# Reading the interface between a minibinder and a bacterial phosphoesterase

A tryptophan on a strand of the target, a bacterial phosphoesterase, is the landmark of this site, with two helices of a 66-residue minibinder resting against it. All structures and outcomes here are computed predictions, plausible but unverified by measurement.

Target sequence: MQVGVISDTHGLLRPEALAALAGSDLILHAGDVGKPEILARLADLAPTLAVRGNVDRSEWARDLPETLVHVAAGVWFYLLHDVRALDLSPGPAGFRVVVSGHSHRASLEERAGVLYLNPGAAGPRRFRLPLCVALLHLEGGEVRTELRELSVRP

Starting binder: QKEITPAERAIVERFQQRLREGIEAARRESAATGVSTQSAYWRPGSPARRGMDALIELFRRLRPAQ

Structure prediction before any mutation:
Amino acid sequence: MQVGVISDTHGLLRPEALAALAGSDLILHAGDVGKPEILARLADLAPTLAVRGNVDRSEWARDLPETLVHVAAGVWFYLLHDVRALDLSPGPAGFRVVVSGHSHRASLEERAGVLYLNPGAAGPRRFRLPLCVALLHLEGGEVRTELRELSVRP
Amino acid sequence: QKEITPAERAIVERFQQRLREGIEAARRESAATGVSTQSAYWRPGSPARRGMDALIELFRRLRPAQ
């Protein structure tokens, strides 16, 4: 099972991001979506779930949850936009993956059996950071994670 | 050492089951009606949204962050 993870699109959904997410069985958006059309476009690829980011304050985003829990292939996901707002202990809670965005810095870190994933930003380039998405491959209870830098000119 | 007790595990498992049932109901709704998975899962009052909120609140009480 492939899970696509994207964040911080800020109203821009790049063709390179769609290409990288192609073949996903589920797409998770870690917030700062920017426009409702982005979620509609992602939903054409796969079932899509999103949390609200800091810029998602318009009426269309009113019902986006600030935090989101999901289970795919027996793997428990905890999603929030800014990992600094985490107010529970995810390992003891049974979460395998914590997904966040906000910083625009792609990162993977495993601590005490919990994978902390930030896919980076996939929208406008900021701070000269690489544009990224992430792919998770779930098989036999294992999680393999790949950060995928988008081939977009500086 | 942050393991949940057997009594806490039983409570957590009931909440996890409620959430799993809500997610399945939302998946069926999306498939049957064509509404987006975002709408079926997370609109206010949906079974999945209620199950998710309850489980998160439970863990905030049982295992708060420092």

Binder helix 1 lies against target V69, H70 and that tryptophan, W76. Helix 2 covers target L49 and P65, while helix 3 and the tail reach the target stretch from D87 to A93. Each variant is made from the best design so far, the incumbent, and compared with it. Edited positions always belong to the binder.

## Helix 3 and the tail

R60D replaces an arginine that forms a salt bridge with target D87. This binder is predicted to bind far more weakly than the incumbent, and the edit is dropped. It cannot be placed reliably on the target, so its contacts are unknown. The likely trouble is that an attraction has become a repulsion between carboxylates.

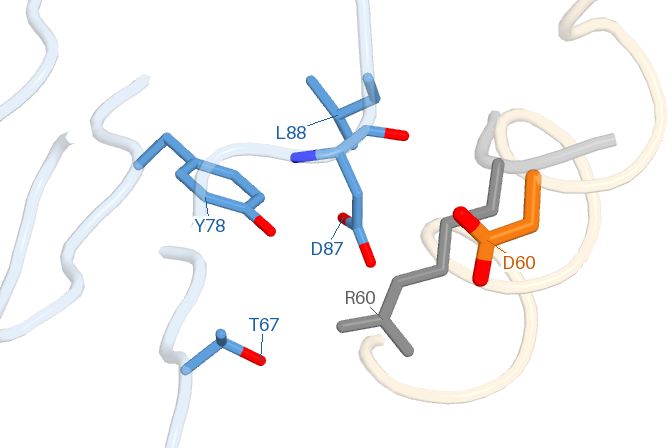
R60D laid onto the earlier design's pose, with the old side chain gray, the new one orange, and target T67, Y78, D87 and L88 blue. Each close-up shows one of several predicted models, with close polar atoms joined by dashes; the text follows the consensus of the predictions, so the two can differ.

A65R lengthens a tail alanine that touches target D87 and L88. With this edit, the binder is expected to bind with about the same strength, so alanine stays. The arginine adds contact with target L86 and a hydrogen bond to its backbone, perhaps only repaying the cost of ordering a flexible side chain.

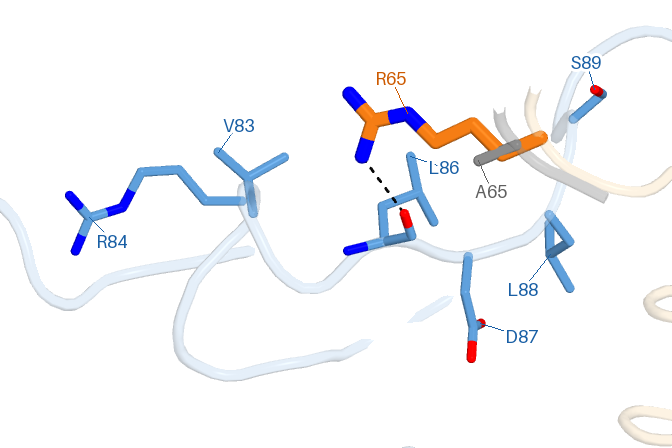
A65R beside target L86, D87 and L88.

I56L moves the branch point of a helix 3 side chain resting on target V69 and Y78. The edit neither helps nor hurts predicted binding and is not kept. Leucine retains both neighbours and reaches target T67, while binder R63 loses a backbone hydrogen bond to target S89. Either aliphatic shape seems to fit.

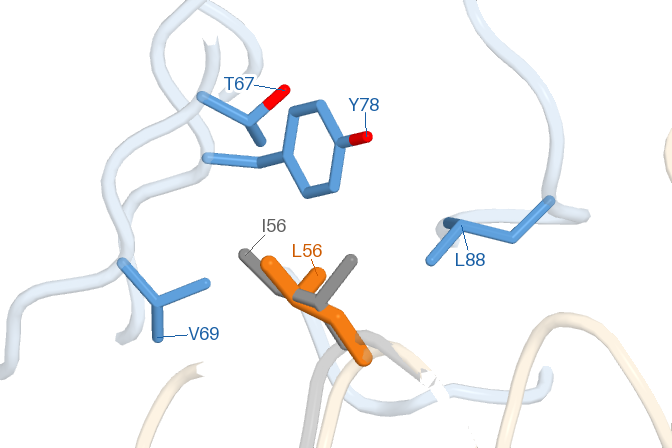
I56L among target T67, V69, Y78 and L88.

F59I exchanges a helix 3 ring lying against target L88 and A93 for a smaller, branched side chain. The result is a large gain in predicted affinity, making this the incumbent.

Isoleucine touches the same residues, but contacts shift elsewhere. Binder Y41 gains target L68 and a hydrogen bond to the target V69 backbone, and binder R20 meets target W76. Binder W42 leaves target L49 and L68, and binder L55 leaves W76. Less bulk at 59 may let the whole binder settle more favorably.

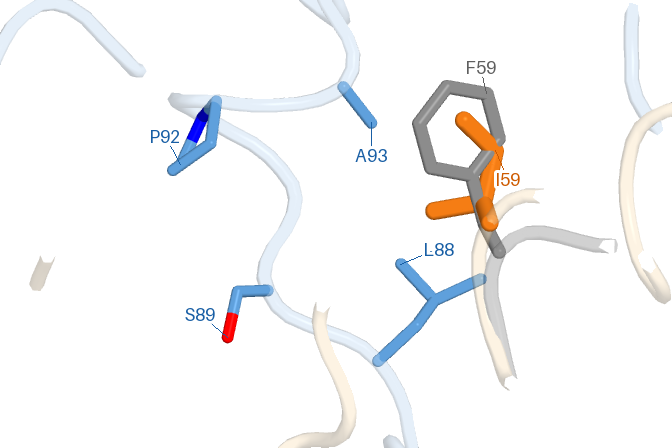
F59I facing target L88, S89, P92 and A93.

## Helix 2 at the proline and leucine patch

T37F puts an aromatic ring where a threonine meets target P47 and L49. This binder is predicted to bind more strongly than the incumbent, so T37F is carried forward with F59I. Phenylalanine keeps both contacts and extends to target H70, although binder R20 loses target W76 and binder R63 loses a hydrogen bond to target S89. A larger, nonpolar side chain probably covers this greasy patch better.

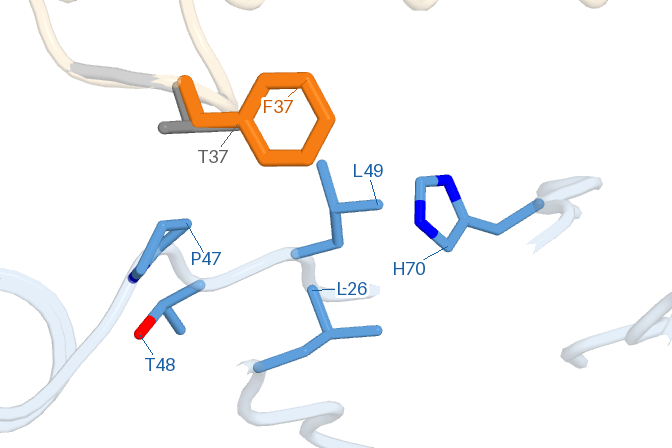
T37F near target P47, L49 and H70.

F37L trades that ring, which spans target P47, L49 and H70, for an aliphatic group. Carrying leucine, the binder has essentially unchanged modelled binding strength, and F37 remains. Leucine holds P47 and L49 but misses H70, suggesting that hydrophobic coverage matters more than aromaticity or reaching the histidine.

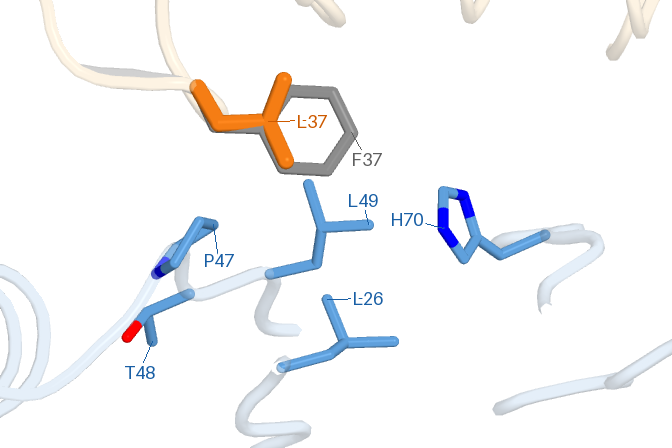
F37L near target P47, L49 and H70.

## The salt bridge

R60K changes the positive group paired with target D87. Computed binding is neither helped nor hurt, so arginine stays. Lysine preserves the salt bridge while packing less against D87. Taken with R60D, this points to charge as the important property.

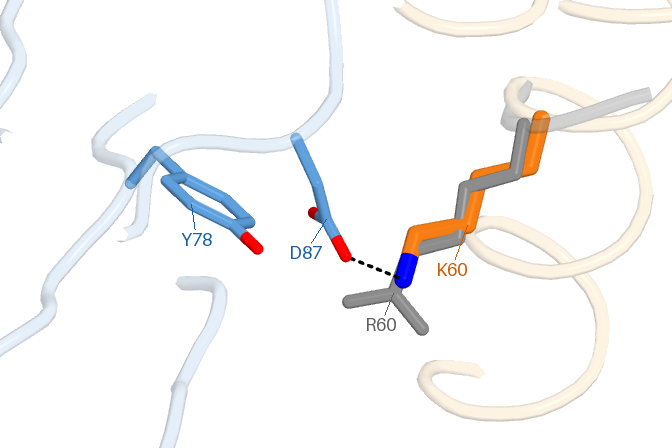
R60K with target Y78 and D87.

## Helix 1 beside the tryptophan

Q16K adds a charge where glutamine lies against target W76. The variant shows no real change in predicted affinity and is set aside. Lysine also lies on W76, presumably using its methylenes much as glutamine does.

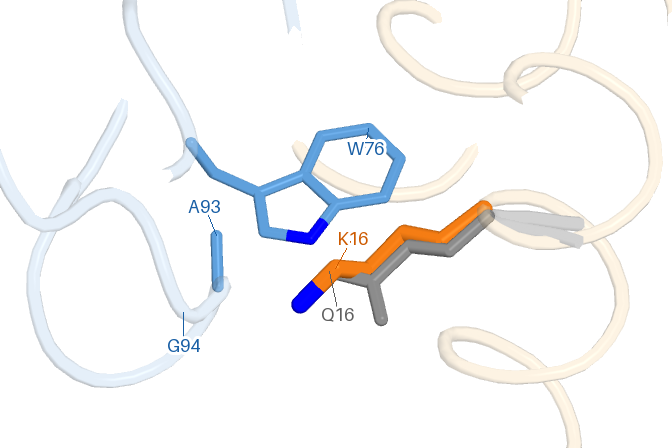
Q16K beside target W76, A93 and G94.

Q16Y offers target W76 an aromatic neighbour in place of the same glutamine. This binder is expected to bind more weakly than the incumbent, which stands. Tyrosine keeps W76, reaches target A93 and F95, and hydrogen bonds to the A93 backbone. These additions do not explain the loss, though binder R20 shifts from target V71 to W76, possibly a sign that helix 1 is displaced.

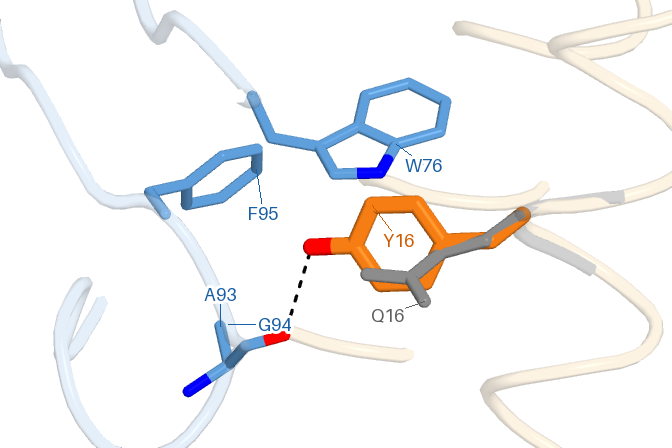
Q16Y beside target W76, A93 and F95.

Q16W replaces the glutamine on target W76 with a still larger ring. With tryptophan, the binder is predicted to hold the target less strongly, so Q16 stays. The indole touches target W76, G94 and F95 and hydrogen bonds to the target A93 backbone, and binder R20 makes the same shift. Accommodating a ring here may cost more than its contacts return.

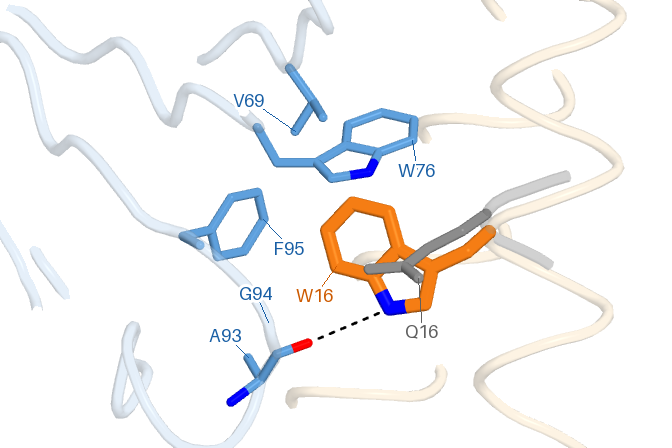
Q16W beside target W76, A93, G94 and F95.

## Along helix 2

F37R places a charged side chain where phenylalanine covers target P47, L49 and H70. The edit badly hurts predicted binding and is discarded. Arginine retains only P47, and binder Y41 and R20 lose target L68 and V71, respectively. A guanidinium group is costly to strip of water, which fits this patch's apparent preference for phenylalanine or leucine over polar residues.

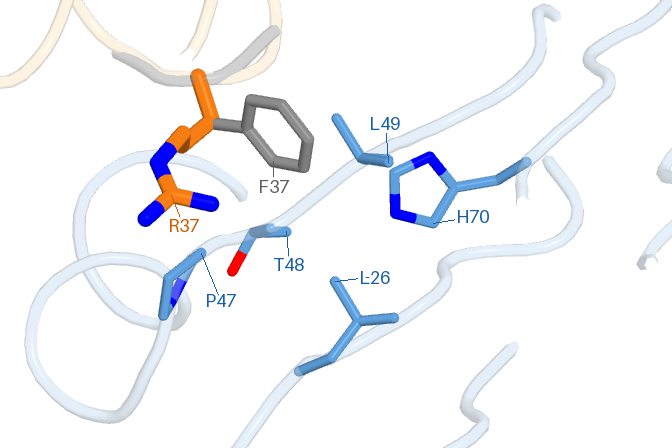
F37R near target P47, L49 and H70.

W42T shrinks a tryptophan that, in the incumbent, touches only target P65. The variant gains predicted affinity and becomes the incumbent, now F59I+T37F+W42T. Threonine keeps P65 and hydrogen bonds to the backbone of target D63. Binder Y41 gives up target L68 for packing and a hydrogen bond with target H70, and binder Q1 meets target P92. A small polar residue probably suits this loop better than an underused ring, though the shifts elsewhere may contribute.

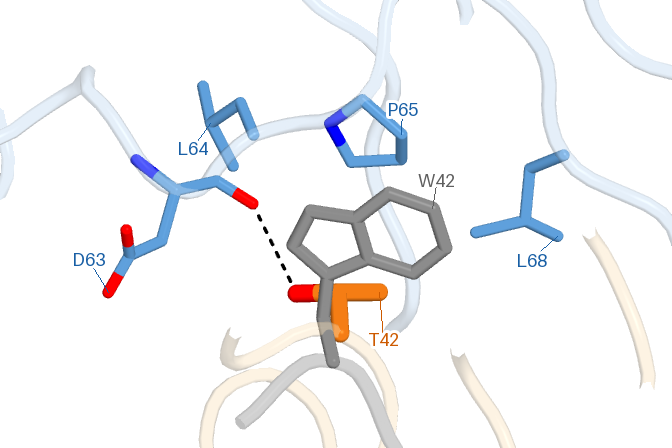
W42T beside target D63, L64, P65 and L68.

## Around the aspartate loop

A65R returns on this incumbent, where alanine touches target D87 and L88 and shares a backbone hydrogen bond with D87. This binder is predicted to bind about as strongly as the incumbent, so A65 stays. Arginine preserves those contacts and again packs against target L86 and bonds to its backbone. That extra reach appears to be worth little in either background.

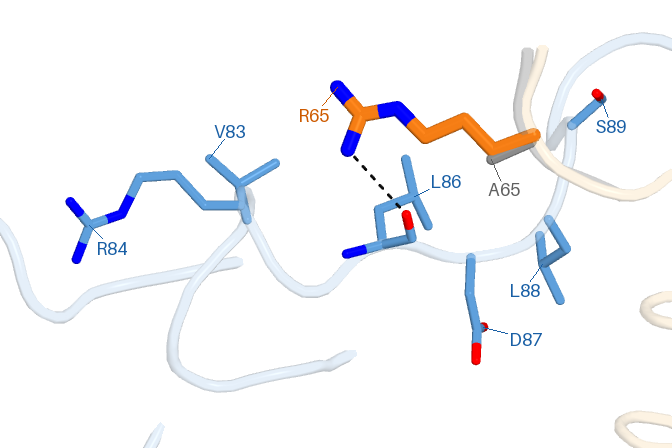
A65R with target L86, D87, L88 and S89.

R60K also recurs, with the arginine now lying against target L88 as well as pairing with D87. Bearing lysine, the binder keeps about the same computed binding strength, and the incumbent is unchanged. Both the packing and the salt bridge survive, again suggesting that either cation serves.

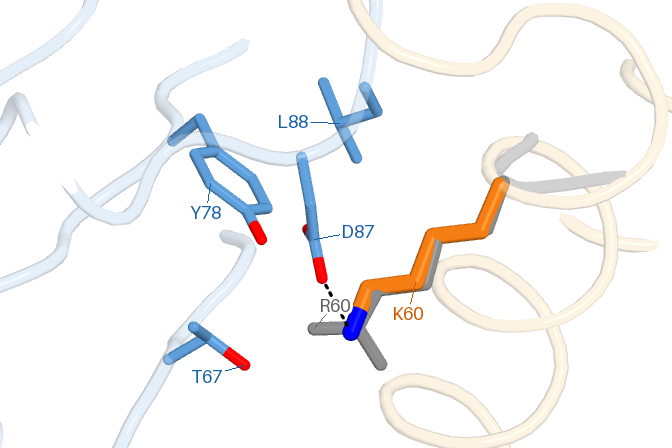
R60K with target T67, Y78, D87 and L88.

## The central strands and flanking loops

Y41M removes a helix 2 tyrosine that rests on target L49 and H70 and hydrogen bonds to H70 and the target V69 backbone. The edit makes little difference to modelled binding and is not adopted. Methionine touches only L49, and binder M52 loses target P65 and V69. The contacts do not explain why these losses are tolerated.

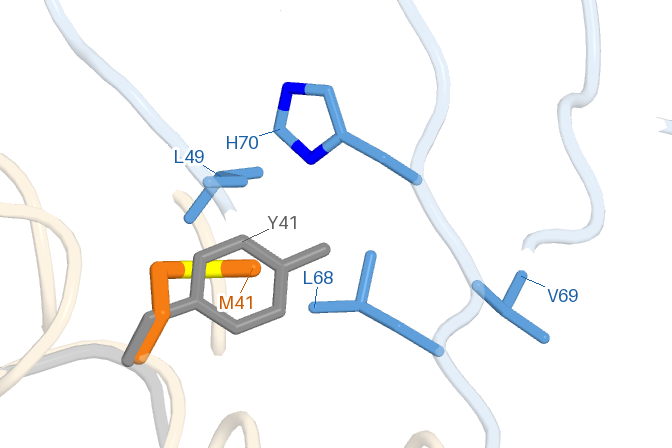
Y41M facing target L49, L68, V69 and H70.

R63T shortens a tail residue that touches target P92 and hydrogen bonds through its backbone to target S89. Predicted affinity is effectively unchanged, and R63 stays. Threonine preserves all of these interactions, probably because the hydrogen bonding needs nothing from the long, charged side chain.

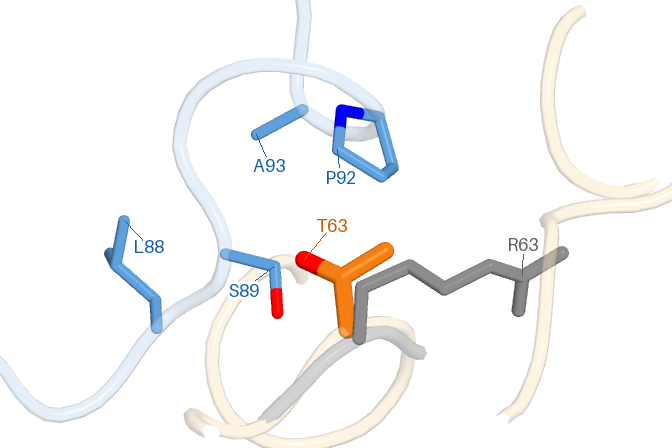
R63T near target L88, S89, P92 and A93.

M52N puts an amide on helix 3 where methionine lies across target P65, L68 and V69. This binder is expected to bind about as well as the incumbent, which keeps its place. Asparagine packs only against L68 but hydrogen bonds to the backbones of target T67 and V69, plausibly offsetting the lost hydrophobic contact.

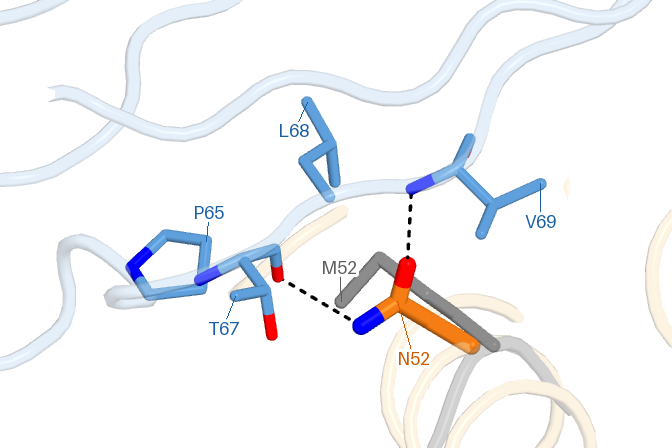
M52N among target P65, T67, L68 and V69.

## The whole interface

The best design overall carries T37F+W42T+F59I. It is predicted to bind far more strongly than the start, with a confidently modelled interface.

Final binder: QKEITPAERAIVERFQQRLREGIEAARRESAATGVSFQSAYTRPGSPARRGMDALIELIRRLRPAQ

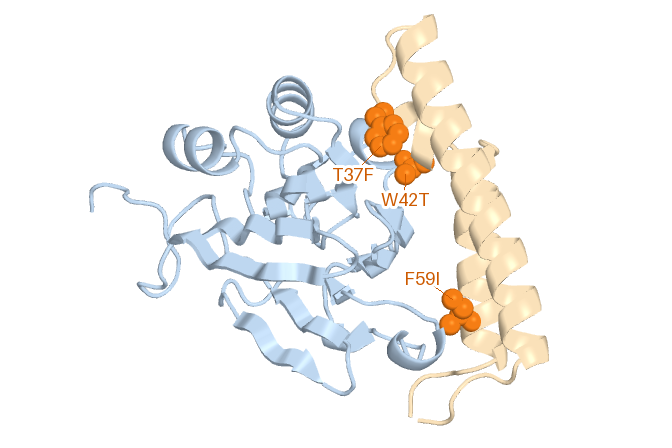
The final complex, with the target pale blue, the binder pale orange and the side chains that differ from the start as orange spheres.

The predictions favor a positive charge, arginine or lysine, at binder position 60 opposite target D87. They prefer isoleucine to phenylalanine at 59, against target L88 and A93, and a sizeable hydrophobe such as phenylalanine or leucine at 37, over target P47 and L49. At 42, small, polar threonine is preferred to tryptophan beside the target's D63 to P65 loop.

Binder positions 41, 52, 56, 63 and 65 also line the interface, but each accepts the alternative tried with little predicted change. At 16, slender glutamine or lysine suffices against target W76. The choices to avoid, according to the predictions, are a negative charge at 60, arginine on the nonpolar patch at 37, and bulky aromatics at 16, even though those rings touch more of the target.